# Designing a minibinder against a DUF4279 domain protein

How can one small protein satisfy an open strand edge, a greasy patch and a row of negative charges at once? That is the problem posed by this site on a DUF4279 domain-containing protein from Pseudomonadaceae. Its backbone offers hydrogen bonds from Phe82 to Trp86, its leucines and aromatic rings offer nonpolar surface, and Glu98, Asp100 and Asp102 lie alongside.

Target sequence: MTSTVLVRLIVDTDSEKDMPATEVAAAVSRDFYHPEILDELIREVFNSALEKRYVAQISGLKKLKPEVGVSIRSDEGIRPSFHLSWETLCLISEAGAELDFDPYVF

Starting binder: MEREIPVKSVSVPVLTLNLRRSPDGRLSLWVDFDFDEEADRDERLRRRIRRVVRRFFRIVKAAVRRA

The two are predicted to dock like this:
Amino acid sequence: MTSTVLVRLIVDTDSEKDMPATEVAAAVSRDFYHPEILDELIREVFNSALEKRYVAQISGLKKLKPEVGVSIRSDEGIRPSFHLSWETLCLISEAGAELDFDPYVF
Amino acid sequence: MEREIPVKSVSVPVLTLNLRRSPDGRLSLWVDFDFDEEADRDERLRRRIRRVVRRFFRIVKAAVRRA
């Protein structure tokens, strides 16, 4: 019955150097999962980046090479699916973000 | 109400990615996995999954911009 989901917004804070410097601008997790919860969590990490003043508006994230990282783990032996709504697709696209799905975390 | 139509799909041994369009023109993405938990611990499979999703999502972003 236990499922977990982790969503992170990852940005590149030093693109002028040969040494990549990435930072987790925001992260949220839940001890439960259903396929449509990702819309809420993705919105939360982007809102957190605005609150922390990484950018003044979502489109400003493009300069930071943003990435939305999603990790899902289920102890039920059931392979999870996920769904991203129109609003979420628009949000990630406006941000210029990549999507990374990491099936192994924790 | 009218059902969604497929726009683009990719299926590899471990997952299926579907970009769908509703009658009002809005897009959505479904991703279904077709691997067991033992495969989750395979580093090569993990890297392949991450690469496929990343590549497909670039197509999705382009489609969203055109919509």

The 67-residue binder pairs its third strand with that edge and lays its second helix over the neighbouring surface. All structures and binding effects here are computed and would need experimental confirmation. Each round mutates the current lead, initially the starting binder, at two positions, so neither mutation can simply take the credit or blame.

## Round 1

Suppose someone swapped in R46W and R65D. Would that be an upgrade for binding?

No, a large predicted downgrade. In the lead, the binder's Arg46 forms a salt bridge with target Asp102 and rests against Pro103 and Tyr104, while Arg65 only grazes target Ser93. The variant cannot be placed reliably, but losing positive charge beside an acidic surface is a plausible cause.

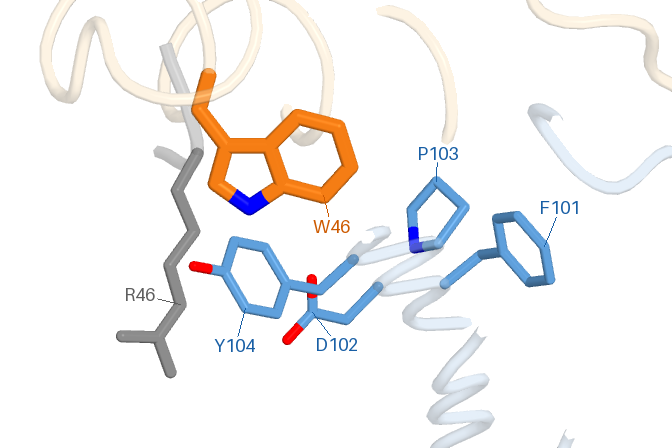
R46W near target Asp102, Pro103 and Tyr104, with the old side chain gray, the new one orange and target residues blue. The close-ups each come from a single predicted structure, whose polar contacts are dashed; a bond that most other predictions lack is treated as absent in the text.

## Round 2

Do F35L and I59R weaken or strengthen binding?

Neither; predicted binding is steady. The binder's Phe35 only brushes target Arg79 and Pro103, and leucine still brushes Arg79. Position 59 makes no lasting contact either way. Both seem peripheral in this design, and the lead is unchanged.

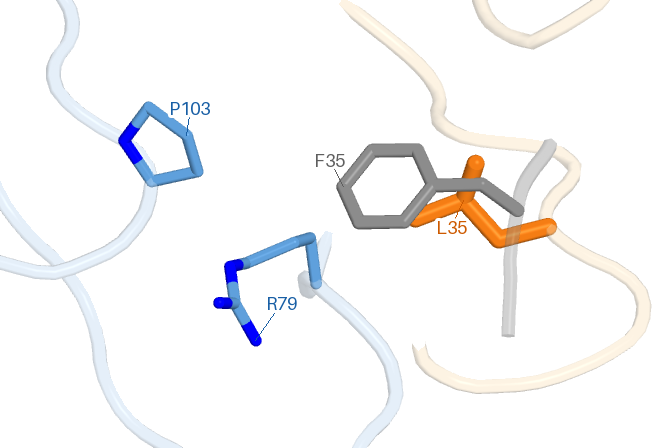
F35L beside target Arg79 and Pro103.

## Round 3

Could D36T and D40S give the binder a tighter hold?

Yes, a tighter hold is predicted. The binder's Asp36 skims target Arg79, and Asp40 skims Pro103 and Tyr104. Neither replacement makes a steady contact, so new contacts do not explain the gain. Shedding negative charge near an acidic site may help. Both mutations enter the current lead.

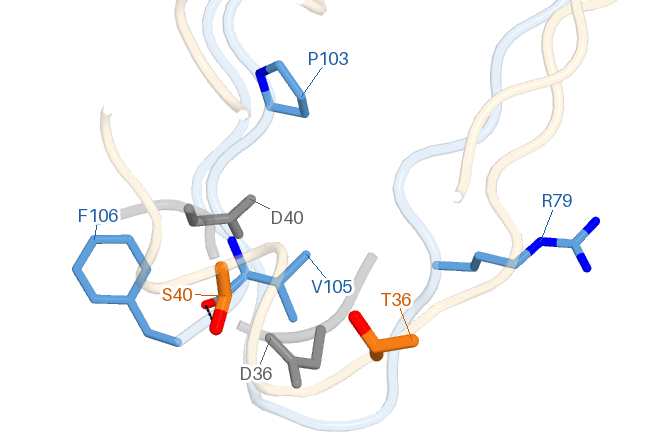
D40S and D36T with target Arg79, Pro103, Val105 and Phe106.

## Round 4

Are V31Y and S40V gain-of-affinity mutations?

No, they sharply reduce predicted affinity. Like valine, the binder's Tyr31 touches target Phe82 and pairs with its backbone, and Val40 adds contact with target Pro103. These contacts do not account for the loss, though tyrosine may be too bulky here.

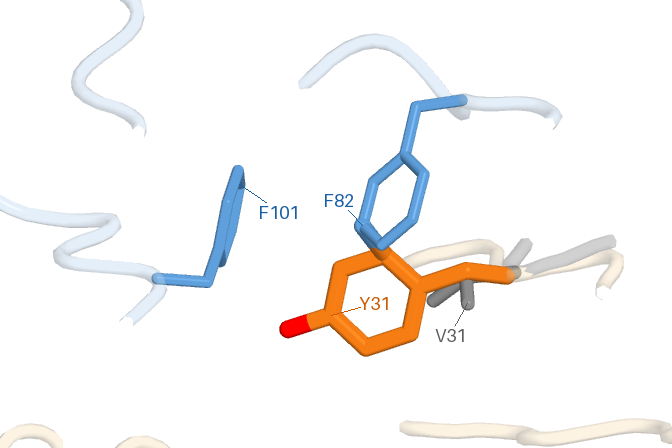
V31Y next to target Phe82 and Phe101.

## Round 5

Would swapping in L27V and A67G be an upgrade?

No, the prediction is a steep downgrade. The binder's Leu27 and Ala67 both lean on target Trp86. Val27 still touches it but loses the backbone pairing, and Gly67 hardly reaches it. Trimming both side chains probably loosens this end of the interface.

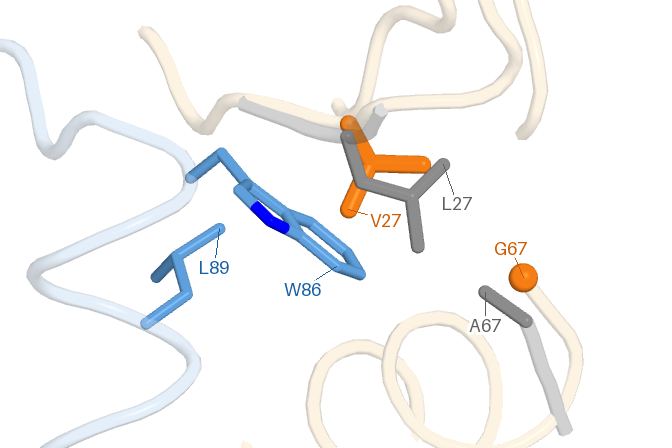
L27V and A67G around target Trp86 and Leu89.

## Round 6

Do L29M and R50H strengthen binding or weaken it?

They weaken predicted binding greatly. The binder's Met29 keeps leucine's contacts with target Leu84 and Leu89 and adds Phe82. At position 50, arginine's salt bridges to target Asp100 and Asp102 give way to a histidine hydrogen bond with Asp100. Histidine is shorter and mostly neutral, so lost charge pairing is a likely contributor.

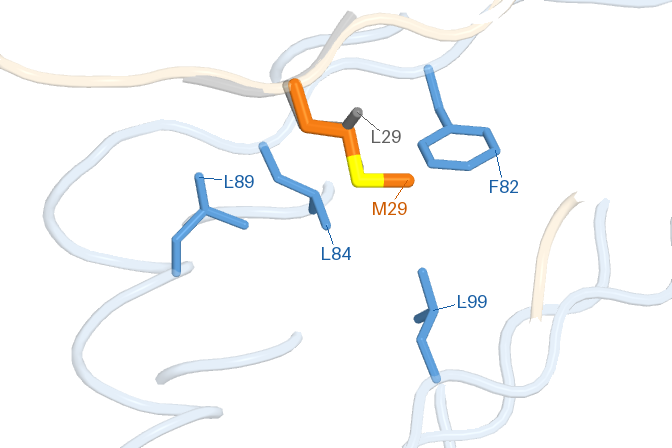
L29M among target Phe82, Leu84, Leu89 and Leu99.

## Round 7

Could F57K and R58K tighten the hold on the target?

No, the modelled hold is far looser. The binder's Phe57 normally nestles among target Leu89, Ile92 and Leu99, while Arg58 pairs with Glu98. No trustworthy arrangement emerges for the variant. R58K preserves the charge, so suspicion falls more on putting a charged lysine into that greasy patch.

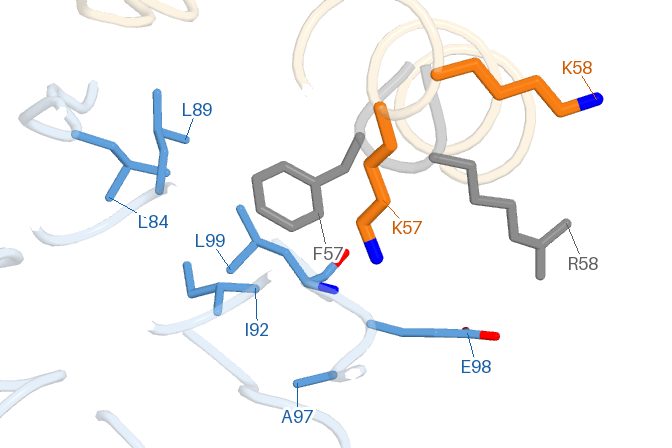
F57K and R58K with target Leu89, Ile92, Glu98 and Leu99.

## Round 8

Is W30M with E37N a gain-of-affinity pair?

No, predicted affinity is essentially unchanged. The binder's Trp30 covers target Pro35, Phe82 and His83, whereas methionine retains only His83. Asn37 hydrogen-bonds to target Arg79, where glutamate had no steady partner. The loss and gain may offset each other, and the lead stays.

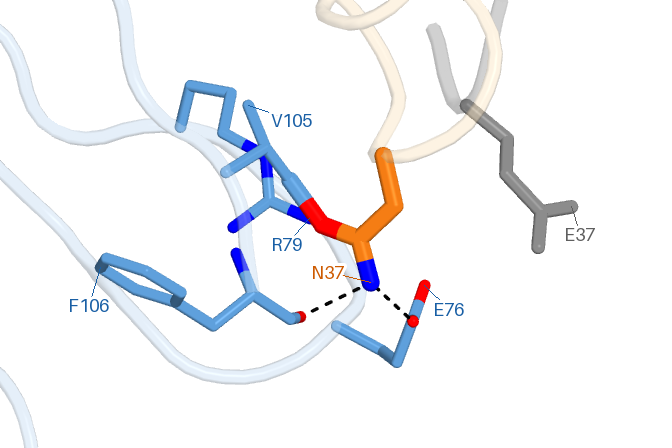
E37N near target Glu76, Arg79, Val105 and Phe106, with the old binder laid onto the new pose.

## Round 9

Suppose R46L and R54P went in. Would binding get an upgrade?

No, a major downgrade is expected. The binder gives up the arginines that pair with target Asp102 (Arg46) and with Glu67 and Asp100 (Arg54). Proline also lacks the backbone NH that a helix needs. Either problem could matter, but the variant's position is too uncertain to say.

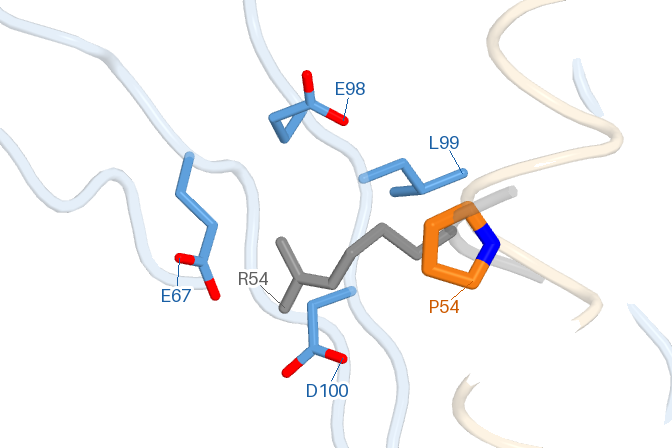
R54P opposite target Glu67 and Asp100.

## Round 10

Do R54Y and V64Y weaken or strengthen binding?

They weaken it severely in the prediction. Tyrosine cannot reproduce the salt bridges from binder Arg54 to target Glu67 and Asp100. It may also overfill the space that Val64 occupies against target Trp86, Leu89 and Cys90. Both ideas are tentative, since the variant has no dependable docked structure.

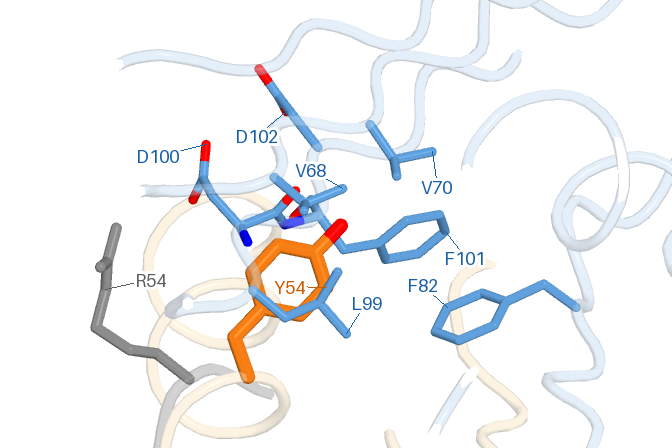
R54Y near target Leu99, Asp100 and Phe101, with the variant laid onto the earlier design's pose.

## Round 11

Could F33Y and V53T give a tighter hold?

No, a looser one is predicted. The binder's Phe33 lies against target Arg79, Pro80 and Phe101, while tyrosine shifts to Phe82, Phe101 and Pro103. Thr53 loses valine's contacts with target Leu99 and Phe101, and salt bridges to Asp100 and Glu98 disappear elsewhere. The added hydroxyls may suit this nonpolar surface poorly.

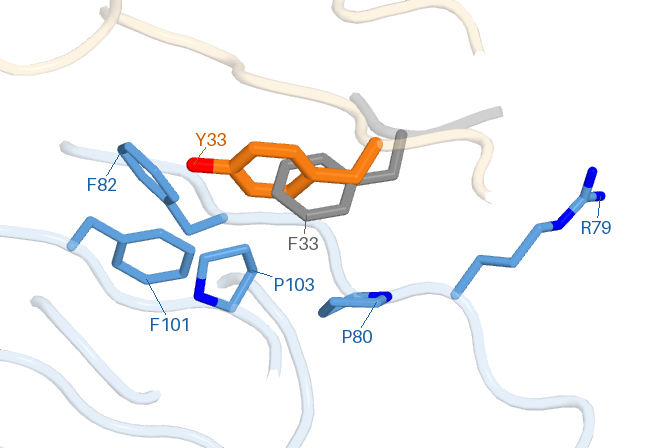
F33Y among target Arg79, Pro80, Phe82, Phe101 and Pro103.

## Round 12

Are D32W and F33D gain-of-affinity mutations?

No, they reduce computed affinity. The binder's Trp32 makes fuller contact with target Ser81 than aspartate did, and Asp33 gains a salt bridge to Arg79. However, position 33 leaves target Pro80 and Phe101, and the new contacts apparently cannot replace that nonpolar packing.

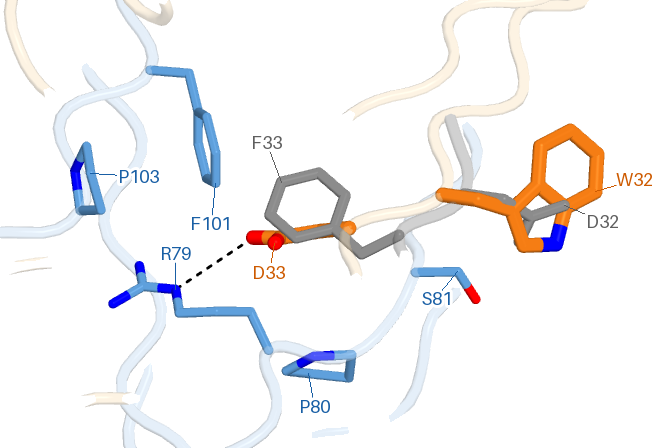
F33D and D32W near target Arg79, Pro80, Ser81 and Phe101.

## Round 13

Would R26M together with W30S be an upgrade?

No, a predicted downgrade. The binder's Met26 stays against target Trp86 but forfeits arginine's salt bridge to Glu87. Ser30 scarcely reaches target Phe82 and His83, which tryptophan covered. Since methionine was tolerated at position 30 in round 8, serine may be too small, or the lost bridge may matter more.

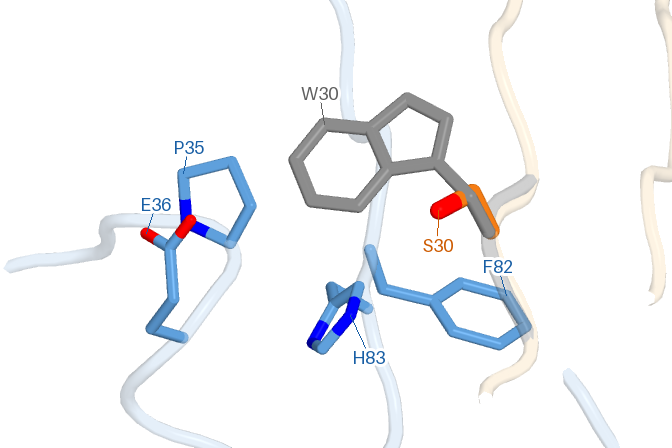
W30S beside target Pro35, Phe82 and His83.

## Round 14

Do L29T and R54E strengthen or weaken binding?

They weaken modelled binding drastically. The binder's Leu29 had rested on target Leu84 and Leu89, and threonine is shorter and more polar. R54E puts a negative charge where arginine faced target Glu67 and Asp100. Repulsion seems likely, although the variant settles into no convincing position.

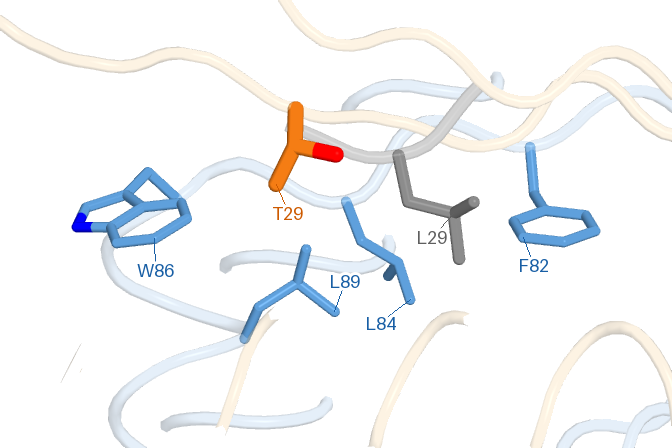
L29T with target Phe82, Leu84, Trp86 and Leu89.

## Round 15

Could L27K and F33R tighten the binder's hold?

No, the expected hold is much looser. The binder's Leu27 normally meets target Trp86, and Phe33 meets Pro80 and Phe101. The variant's placement is uncertain, but both mutations bring charge to nonpolar contacts. Positive charge evidently does not help everywhere on this site.

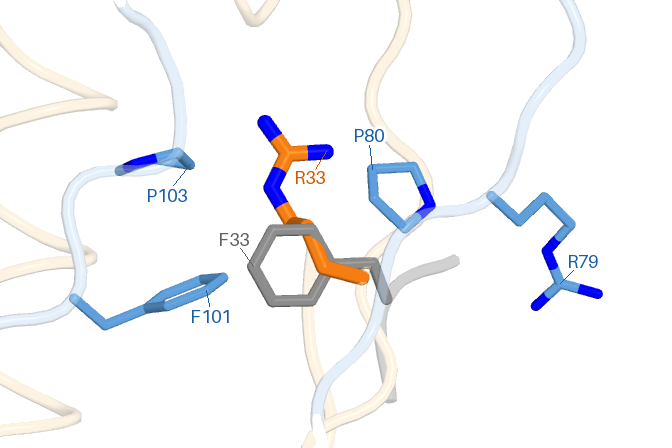
F33R near target Arg79, Pro80, Phe101 and Pro103.

## Round 16

Is V31Y with S40I a gain-of-affinity pair?

No, predicted affinity falls sharply. The binder's Tyr31 keeps valine's hold on target Phe82 and also reaches Leu99, while Ile40 meets target Pro103 and Tyr104 where serine had no steady contact. More contact need not mean a better fit. As in round 4, tyrosine comes with a nonpolar residue at 40, so either could be responsible.

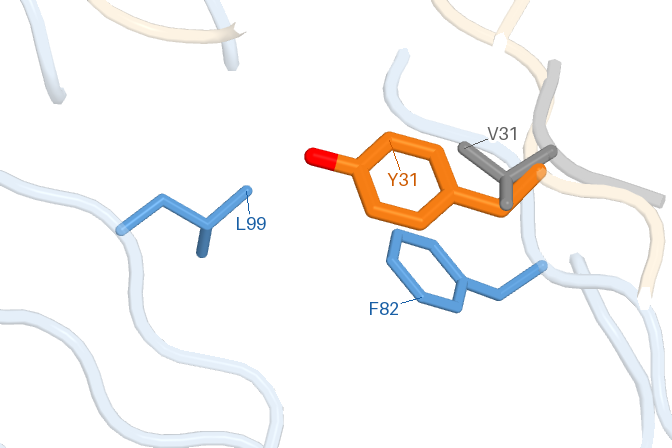
V31Y beside target Phe82 and Leu99.

## Round 17

Suppose someone swapped in F33V and E37R. Would that be an upgrade?

Yes, a large predicted upgrade. The binder's Val33 keeps phenylalanine's contacts with target Pro80 and Phe101, lets go of Arg79 and gains a backbone hydrogen bond to Ser81. Arg37, replacing an unpartnered glutamate, forms a salt bridge with target Glu76, lies against Phe106 and hydrogen-bonds to its backbone.

A compact, strand-friendly valine may let the chains sit closer while arginine extends the interface. Both mutations join the current lead.

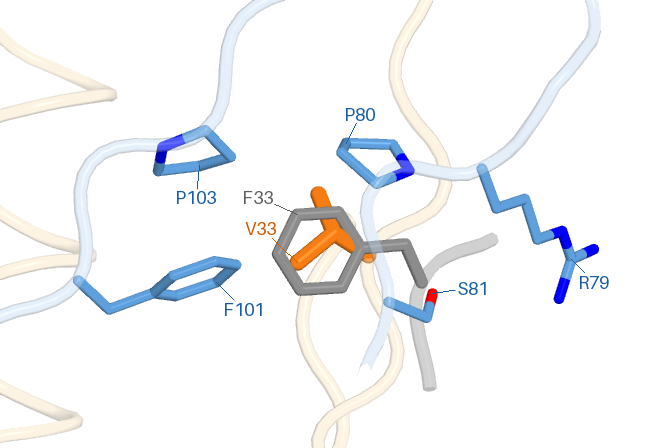
F33V among target Arg79, Pro80, Ser81 and Phe101.

## Round 18

Do F35L and K61M weaken or strengthen binding?

They strengthen predicted binding. The binder's Leu35 keeps the contacts that phenylalanine now makes with target Pro103 and Val105, but drops Pro80. Met61 trades lysine's bonds to target Ala97 and Glu98 for nonpolar contact with Leu89 and Ile92, while still touching Ser93.

F35L was part of a neutral pair in round 2, which hints that methionine drives the gain, though the binder has since changed. Both are carried forward.

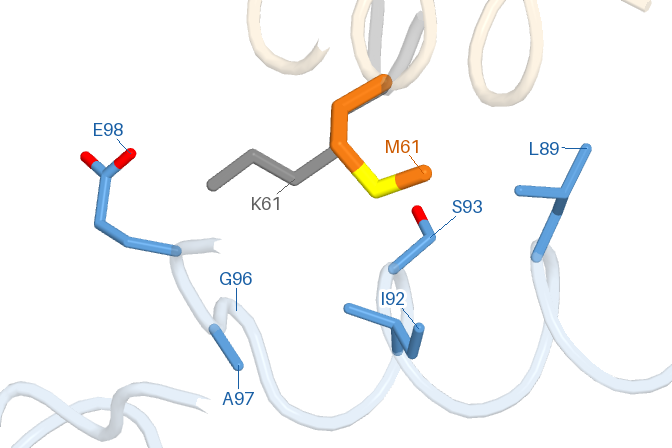
K61M with target Leu89, Ile92, Ser93, Ala97 and Glu98.

## Round 19

Could S28I and D34Y give a tighter hold?

No, a far looser hold is predicted. The binder's Ile28, like serine, only skims the target around Leu84 and Leu89. Tyr34 stays against target Arg79 but loses aspartate's salt bridge. Elsewhere, binder Leu35 leaves target Val105 and Phe57 leaves Leu89, suggesting a wider disturbance.

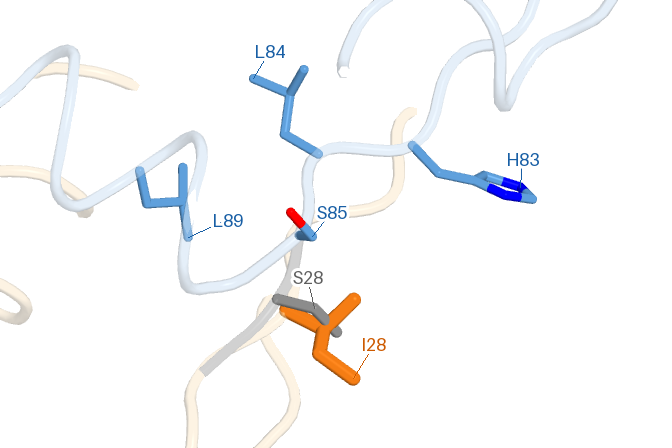
S28I near target His83, Leu84, Ser85 and Leu89.

## What does this target want from a binder?

The best design is the lead from round 18, carrying F33V, F35L, D36T, E37R, D40S and K61M. It is predicted to bind far better than the start, with a confidently modelled interface.

Final binder: MEREIPVKSVSVPVLTLNLRRSPDGRLSLWVDVDLTREASRDERLRRRIRRVVRRFFRIVMAAVRRA

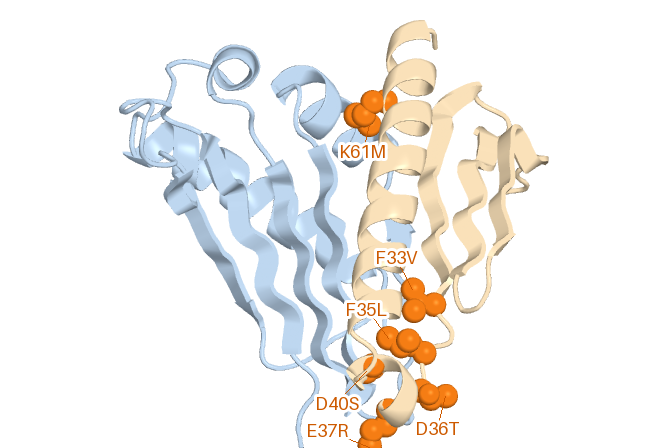
The final complex, with the target pale blue, the binder pale orange and side chains that differ from the start as orange spheres.

The predictions favor a binder strand whose Leu27, Leu29 and Val31 pair with the backbones of target Trp86, Leu84 and Phe82, followed by a compact, nonpolar Val33 against Pro80 and Phe101. On the binder's helix, they favor nonpolar Val53, Phe57, Met61 and Val64 over the target's greasy surface from Phe101 to Trp86.

Around that core, they favor matched charges: binder arginines at 26, 37, 46, 50, 54 and 58 facing the target's acidic residues, and Asp34 facing target Arg79. Small, neutral residues appear to suit binder positions 36 and 40.

Because the mutations come in pairs, the warnings are inferences. The predictions disfavor charge at binder positions 27, 33 and 57, replacing the arginines at 46, 50 and 54, tyrosine at 31 or 64, and proline within the helix.